# Substitutions in a nanobody directed against translation initiation factor IF-1

The surface covered by the nanobody consisted of several β-strands and their adjoining loops, where aliphatic side chains lay among polar and charged ones. It belonged to translation initiation factor IF-1 of *Mycoplasmopsis synoviae*. Every structure and every statement about binding below came from prediction, not measurement.

Target sequence: MAKDAIKLRAKVLEAYSMDDYLVELENKQQIKAKISGKMRVNRIRILPGDLVDVELSSYDLTKGRITYRHK

Starting nanobody: EVQLVESGGGLVQPGGSLRLSCAASGFTSDYYMDSWVRQAPGKGLEWVATIMSGGGQIYYVDSVKGRFTISRDNAKKSLYLQMNSLRAEDTAVYYCARYDSSYDRRNKRANRPHRGQGTLVTVSS

The predicted pose of the binder on its target:
Amino acid sequence: MAKDAIKLRAKVLEAYSMDDYLVELENKQQIKAKISGKMRVNRIRILPGDLVDVELSSYDLTKGRITYRHK
Amino acid sequence: EVQLVESGGGLVQPGGSLRLSCAASGFTSDYYMDSWVRQAPGKGLEWVATIMSGGGQIYYVDSVKGRFTISRDNAKKSLYLQMNSLRAEDTAVYYCARYDSSYDRRNKRANRPHRGQGTLVTVSS
């Protein structure tokens, strides 16, 4: 991601597919987020309840990308 | 119907200051992100700053950190951008936007962003 991306903490609410998740931001806003390619290659499993880092695209703040799963 | 109306743009010399305002009306969600974005002549949109609802984490693009301040007055339903130490490269049309992205779980859709008409800021000698 470019350094202009907004980085947020979120909680995973629901998995729509292997790549797509519903997450809840700290302000309770719910957005859709896609797992990053790096996490996919590293076989990082994401479950409802997990805390994740999400980067929002500076071009479309409604599009999130999950870049890290906290323990 | 929702509406965002920007104001406060104008002509200012380098090093000067301007304060932009954005009046919001018709919105019913308590959960959103308010942003300023800008478009320089002949360029695409550039994100500038975001303030989150609910006590508000604030984010800035690196090129404006320390010079611009985003703020919100909930009683006046207004978003502000205080712009100090303005430079020629800050010349742009500035838009406010609200990202009311409360995902509709039943329809599996994200909400669309709402954006105002823009206000022109020109930084020139």
């Amino acid at each position: 991601m470019a350094k202009d991306a907004i980085k947020l903490r979120a909680k995973v609410l629901e998995a729509y597919s292997m790549d797509d998740y519903l997450v809840e931001l700290e302000n309770k806003q719910q957005i859709k987020a896609k797992i990053s390619g790096k996490m996919r290659v590293n076989r990082i499993r994401i479950l409802p309840g997990d805390l994740v880092d999400v980067e929002l695209s500076s071009y479309d703040l409604t599009k999130g990308r999950i870049t890290y799963r906290h323990k | 119907e929702v509406q965002l109306v920007e104001s406060g743009g104008g002509l200012v010399q380098p090093g000067g200051s301007l304060r932009l305002s954005c009046a919001a009306s018709g919105f019913t969600s308590d959960y959103y992100m308010d942003s300023w974005v800008r478009q320089a002549p002949g360029k695409g949109l550039e994100w500038v700053a975001t303030i989150m609802s609910g006590g508000g984490q604030i984010y800035y693009v690196d090129s404006v950190k320390g010079r611009f301040t985003i703020s919100r007055d909930n009683a006046k339903k207004s978003l502000y951008l205080q712009m100090n130490s303005l430079r020629a490269e800050d010349t742009a049309v500035y838009y406010c936007a609200r990202y009311d992205s409360s995902y509709d779980r039943r329809n599996k859709r994200a909400n669309r962003p709402h954006r105002g008409q823009g206000t022109l800021v020109t930084v020139s000698s």

Residues were numbered sequentially along each chain, without an antibody numbering scheme. On the target, the strands contributed residues such as Ile6, Leu8, Lys28 to Lys32 and Leu56, while the loops supplied Tyr16, Glu26, Asn27, Leu61 and Thr62, among others. Each mutant was built from, and compared with, the best design so far, termed the incumbent. All mutations were in the binder.

## p.Lys108Arg

In predicted binding, the p.Lys108Arg mutant looked much like the incumbent. Lys108, in CDR3, had only grazed target Glu14 and Tyr16, whereas arginine formed a salt bridge with the former and rested against the latter, as suits its flat, charged guanidinium group. Elsewhere, binder Gln57 lost its hydrogen bond to target Glu26, and binder Glu46 approached the like charge of target Asp4. These changes may have offset the gain, and the mutation was not retained.

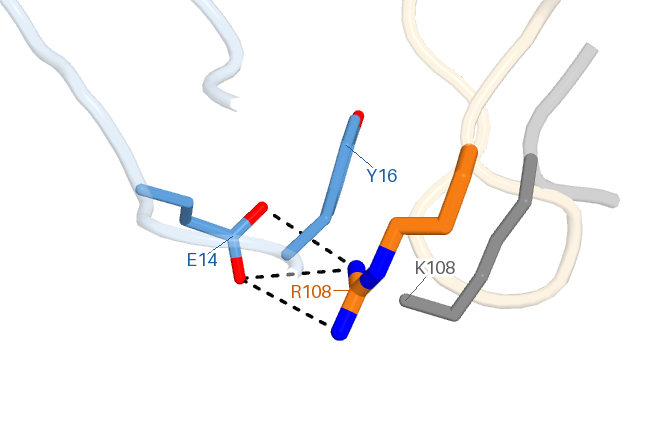
The p.Lys108Arg site, with the old side chain in gray, the new one in orange and target Glu14 and Tyr16 in blue. Dashes in these pictures mark polar contacts in a single prediction; some don't hold up in repeat predictions, and the text doesn't count them.

## p.Tyr59Leu

Variant p.Tyr59Leu had a lower predicted affinity than the incumbent and was set aside. Tyr59, in CDR2, had lain against target Ile6 and Leu8. The mutant could not be placed reliably on the target, so its contacts were unknown. A broad aromatic ring plausibly covered this aliphatic patch better than the shorter, branched leucine could.

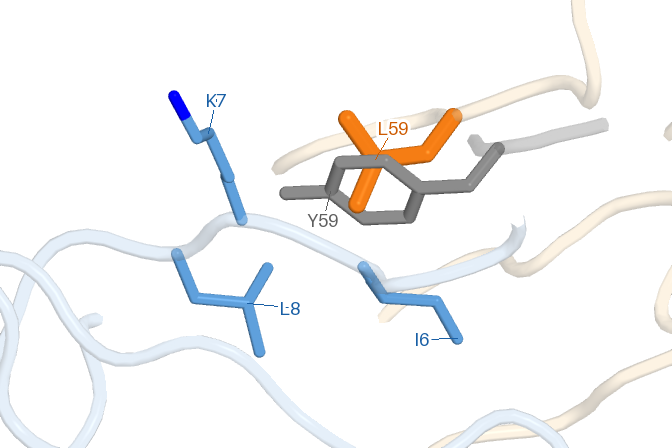
The p.Tyr59Leu site with target Ile6, Lys7 and Leu8.

## p.Met52Asn + p.Tyr103Met

Set against the incumbent, this double mutant was predicted to be a far weaker binder and was discarded. Met52, in CDR2, had lightly contacted target Leu8, Leu25, Asn27 and Gln29. Tyr103, in CDR3, had leaned on target Tyr16 and paired its backbone with that of Gln30. No dependable binding geometry emerged for the mutant. Loss of nonpolar or aromatic surface could have been responsible, but the two effects were not separated.

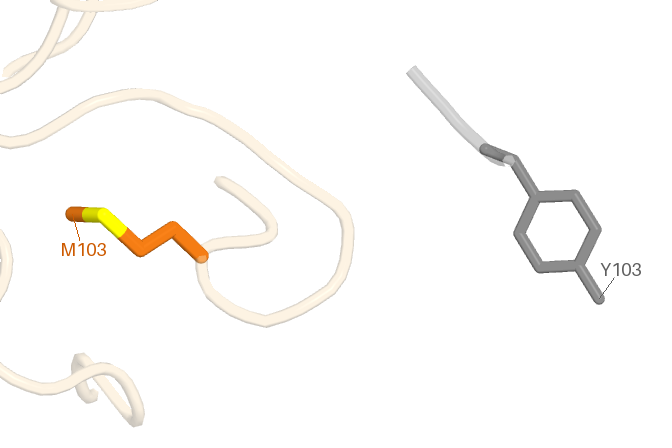
The p.Tyr103Met site, with the old binder superposed on the new pose and no target residue near enough to draw.

## p.Gln57Lys

For the p.Gln57Lys variant, the computed strength of binding stayed about the same. In CDR2, the hydrogen bond from Gln57 to target Glu26 became a salt bridge. Binder Met52 also settled against target Leu25, and binder Asp62 engaged target Asp4. Charge pairing at a protein surface often barely repays the cost of displacing water, which may explain the result. The starting design remained the incumbent.

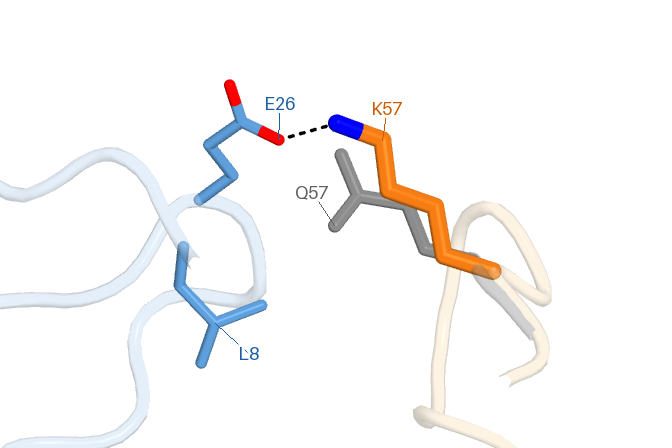
The p.Gln57Lys site with target Leu8 and Glu26.

## p.Gly55Asp + p.Gln57Lys

This mutant looked like an improvement in predicted binding and became the incumbent. Lys57 again formed a salt bridge with target Glu26. Gly55, also in CDR2, had made no stable contact, and the aspartate replacing it lay near that same glutamate, an ordinarily repulsive arrangement. Because p.Gln57Lys alone had been neutral, Asp55 evidently made the difference, at least in the presence of Lys57. The contacts did not explain why.

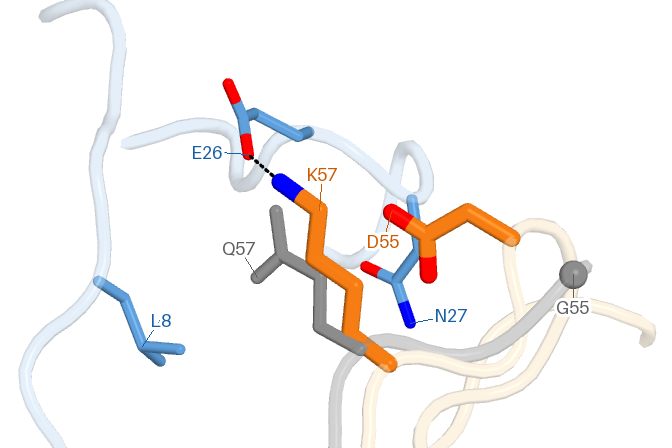
The p.Gly55Asp and p.Gln57Lys sites with target Leu8, Glu26 and Asn27.

## p.Asn111Tyr

The modelled affinity of variant p.Asn111Tyr was lower than the incumbent's. Asn111, in CDR3, had fitted against target Ile31 and Thr62. Tyrosine gave up that packing and made a backbone hydrogen bond with Thr62. New contacts elsewhere, including backbone pairing between binder Ser102 and target Gln30, did not compensate. The ring was perhaps too bulky for this site, and asparagine was kept.

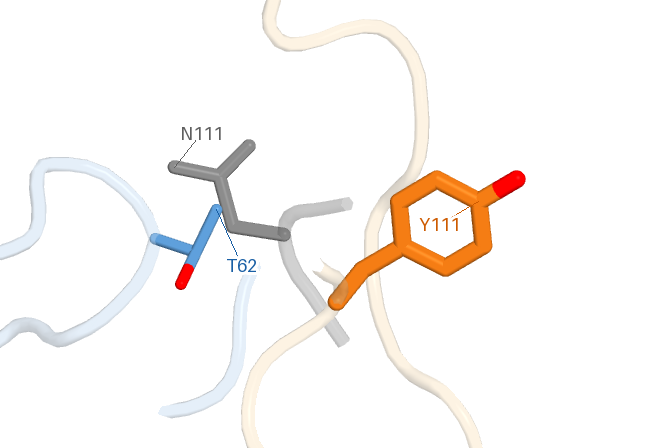
The p.Asn111Tyr site with target Thr62, the old binder superposed on the new pose.

## p.Met33Trp + p.Asn111Leu + p.Pro113Glu

Compared with the incumbent, this triple mutant was predicted to be a stronger binder, and all three mutations were carried forward. In CDR1, Met33 had contacted target Leu56 and made a backbone hydrogen bond with Gln29, whereas the larger tryptophan spread across Leu25, Gln29 and Leu56. In CDR3, Leu111 preserved the packing against target Ile31 and Thr62, while Glu113 only brushed Thr62, on which proline had rested. Binder Tyr32 also gained a backbone hydrogen bond to target Gln29. This comparison alone could not assign the benefit to any one mutation.

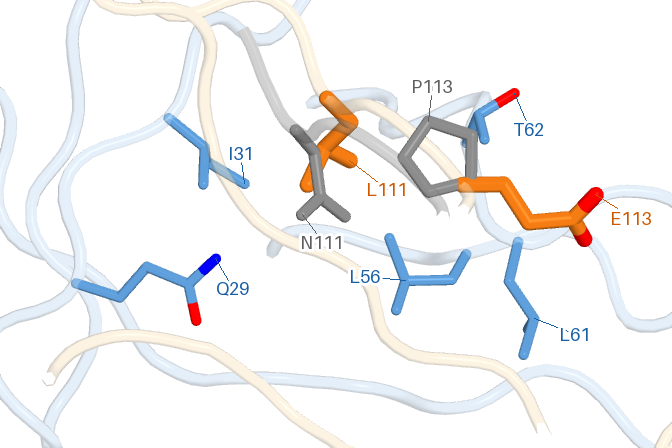
The p.Asn111Leu and p.Pro113Glu sites with target Gln29, Ile31, Leu56, Leu61 and Thr62.

## p.Trp33Met

With p.Trp33Met, the predicted strength of binding grew slightly, and this mutant became the incumbent. The restored methionine kept the contact with target Leu56 but not those with Leu25 and Gln29, and binder Tyr32 lost its backbone hydrogen bond to Gln29. The contacts thus did not account for the small gain. Tryptophan's wider footprint had apparently been unnecessary for the preceding improvement.

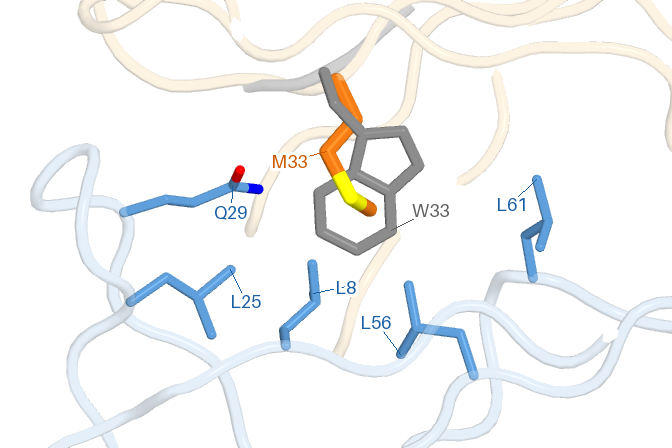
The p.Trp33Met site with target Leu8, Leu25, Gln29, Leu56 and Leu61.

## p.Tyr31Phe + p.Asn107Thr + p.Glu113Pro

In the predictions, this mutant looked like a step backward and was dropped. Phe31, in CDR1, lay against target Lys28 and Gln29 as tyrosine had, and CDR3 position 107 stayed in marginal contact with target Lys32. Pro113 regained its packing against target Thr62, but binder Tyr99 lost a backbone hydrogen bond to target Gln29, and binder Met52 left target Leu8. Removal of Glu113 was a plausible cause, although the other mutations could have contributed.

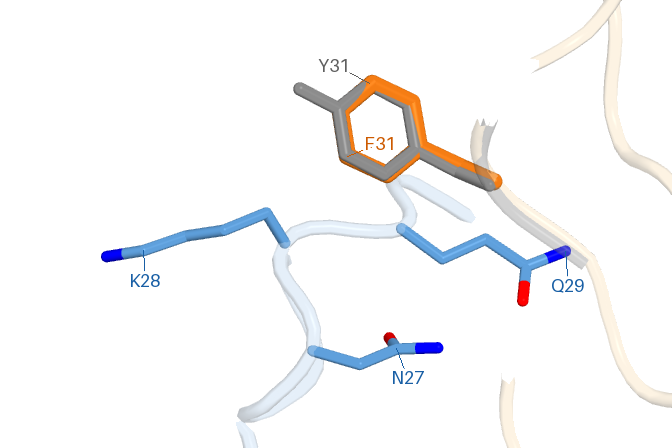
The p.Tyr31Phe site with target Asn27, Lys28 and Gln29.

## p.Asn107Thr + p.Arg112Gly

This variant had a lower computed affinity than the incumbent and was not kept. Both before and after mutation, CDR3 positions 107 and 112 merely skimmed target Lys32 and Thr62, respectively. The visible losses lay in CDR2, where Met52 and Asp55 no longer rested against target Asn27. Glycine may have loosened CDR3, but Thr107 had also been present in the preceding mutant, so neither could be singled out.

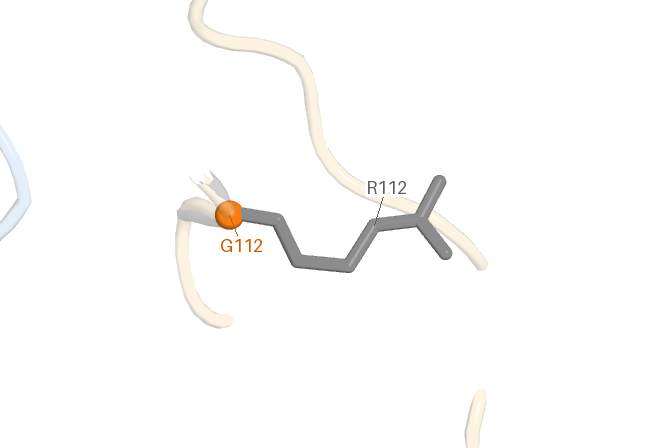
The p.Arg112Gly site, with no target residue close enough to be shown.

## p.Leu111Asn

Set against the incumbent, the p.Leu111Asn variant was modelled as a stronger binder and took its place. Leucine had offered only nonpolar contact with target Ile31 and Thr62. Asparagine fitted against target Lys32 and Thr62 and hydrogen-bonded to the backbone of each. Nearby, binder Arg109 replaced Lys108 in making a backbone hydrogen bond to target Tyr16. Together with the tyrosine result, this suggested that a compact amide suited the target's exposed main chain better than an aliphatic or aromatic group.

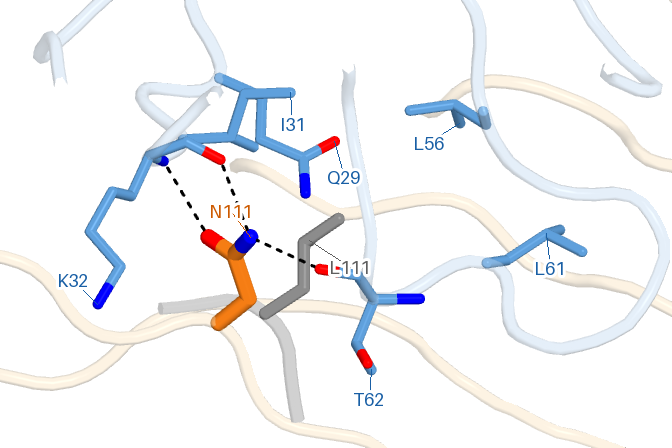
The p.Leu111Asn site with target Gln29, Ile31, Lys32, Leu56, Leu61 and Thr62.

## p.Ser102Tyr + p.Arg109Gln

For this CDR3 double mutant, the expected strength of binding held roughly steady, and the incumbent stood. Neither serine nor tyrosine at position 102 engaged the target consistently. Gln109 kept arginine's backbone hydrogen bond to target Tyr16 and its contact with Leu22, adding packing against Tyr16, while binder Tyr32 lost its backbone hydrogen bond to target Asn27. A positive charge at position 109 therefore seemed dispensable in this combination.

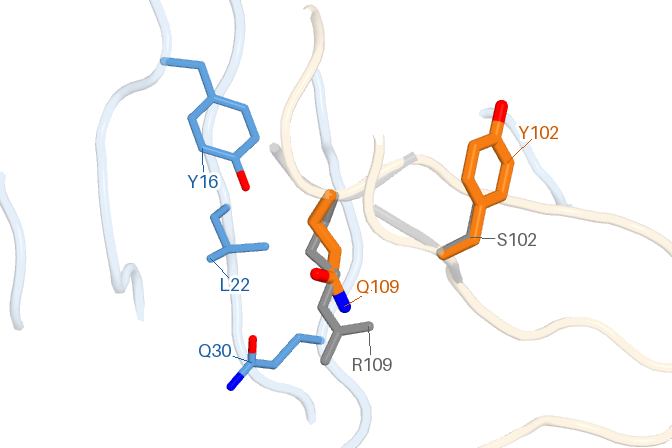
The p.Ser102Tyr and p.Arg109Gln sites with target Tyr16, Leu22 and Gln30.

## p.Met33Thr + p.Met52Gln

This mutant looked like a large step backward in predicted binding and was rejected. Thr33 exchanged methionine's contact with target Leu56 for hydrogen bonding to Gln29, while Gln52 stayed against target Asn27. Farther away, the binder's framework residue Trp47 lost its backbone pairing with target Ser58, and binder Lys108 and Arg109 lost their packing and hydrogen bond, respectively, with target Tyr16. Replacing both flexible, nonpolar methionines with polar residues may have altered how the whole nanobody sat.

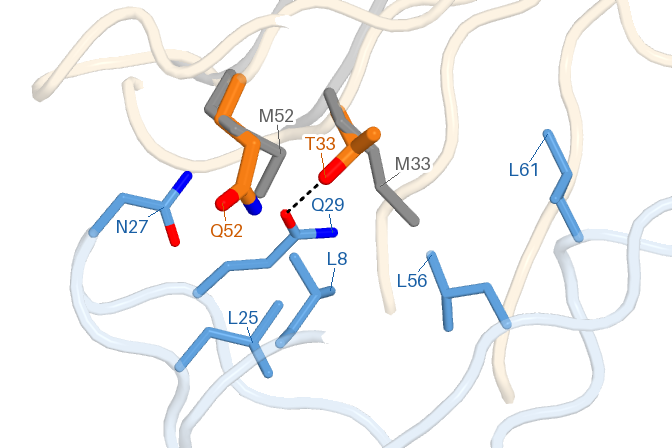
The p.Met33Thr and p.Met52Gln sites with target Leu8, Leu25, Asn27, Gln29, Leu56 and Leu61.

## p.Met33Asn + p.Ser53Gln

This variant's predicted affinity was similar to that of the incumbent, which was retained. Like threonine, Asn33 traded contact with target Leu56 for hydrogen bonding to Gln29. In CDR2, Gln53 kept the backbone hydrogen bond to target Asn27 but lost the one made by serine's side chain. Since a polar residue at position 33 was tolerated here, suspicion for the preceding loss fell more on p.Met52Gln, although that mutation was never examined alone.

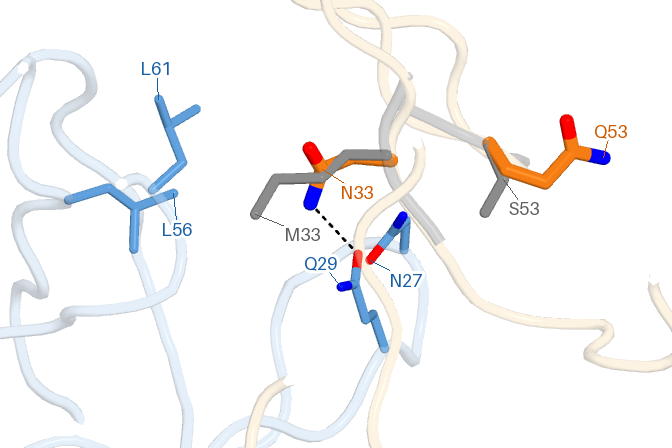
The p.Met33Asn and p.Ser53Gln sites with target Asn27, Gln29, Leu56 and Leu61.

## p.Gly55Asp + p.Gln57Lys + p.Pro113Glu

The best design overall was the incumbent established by p.Leu111Asn: EVQLVESGGGLVQPGGSLRLSCAASGFTSDYYMDSWVRQAPGKGLEWVATIMSGDGKIYYVDSVKGRFTISRDNAKKSLYLQMNSLRAEDTAVYYCARYDSSYDRRNKRANREHRGQGTLVTVSS

It had a confidently modelled interface and was predicted to bind far better than the start, from which it differed by p.Gly55Asp + p.Gln57Lys + p.Pro113Glu. With positions 33 and 111 restored, only Glu113 separated it from the earlier double mutant. That isolated p.Pro113Glu as favorable, although its sparse contact offered no explanation.

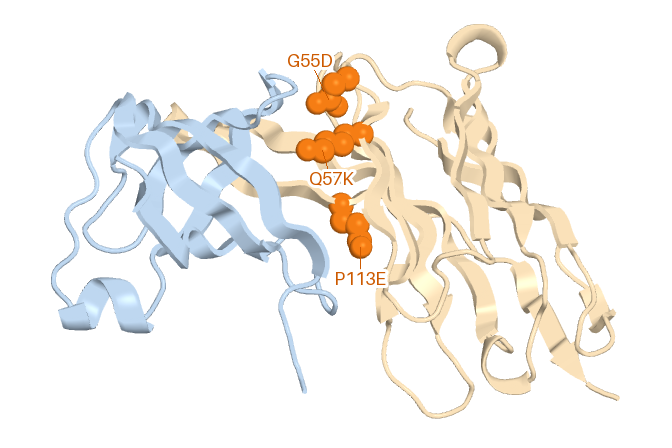
The whole final complex, with the target in pale blue, the binder in pale orange and side chains differing from the start as orange spheres.

The predictions favored a binder that covered the target's aliphatic patches with aromatic side chains: Tyr59 on Ile6 and Leu8, Trp47 on Ile6 and Leu61, and Tyr99 on Leu61 and Thr62. Along the polar stretch, binder Tyr31 lay against target Lys28 and Gln29, while binder Tyr32 and Ser53 hydrogen-bonded to target Asn27. Binder Lys108 and Arg109 engaged target Tyr16, and position 111 was best served by a small amide able to bond to the target backbone at Lys32 and Thr62.

They also favored Glu113 and the pairing of Asp55 with Lys57, even though the Lys57 salt bridge was not among the final model's contacts. Position 33 appeared fairly tolerant, whereas both mutants lacking Met52 fared far worse, making methionine the prudent choice there. The changes to avoid were leucine at position 59, leucine or tyrosine at 111, proline at 113 and, less certainly, polar residues at 52, threonine at 107 and glycine at 112.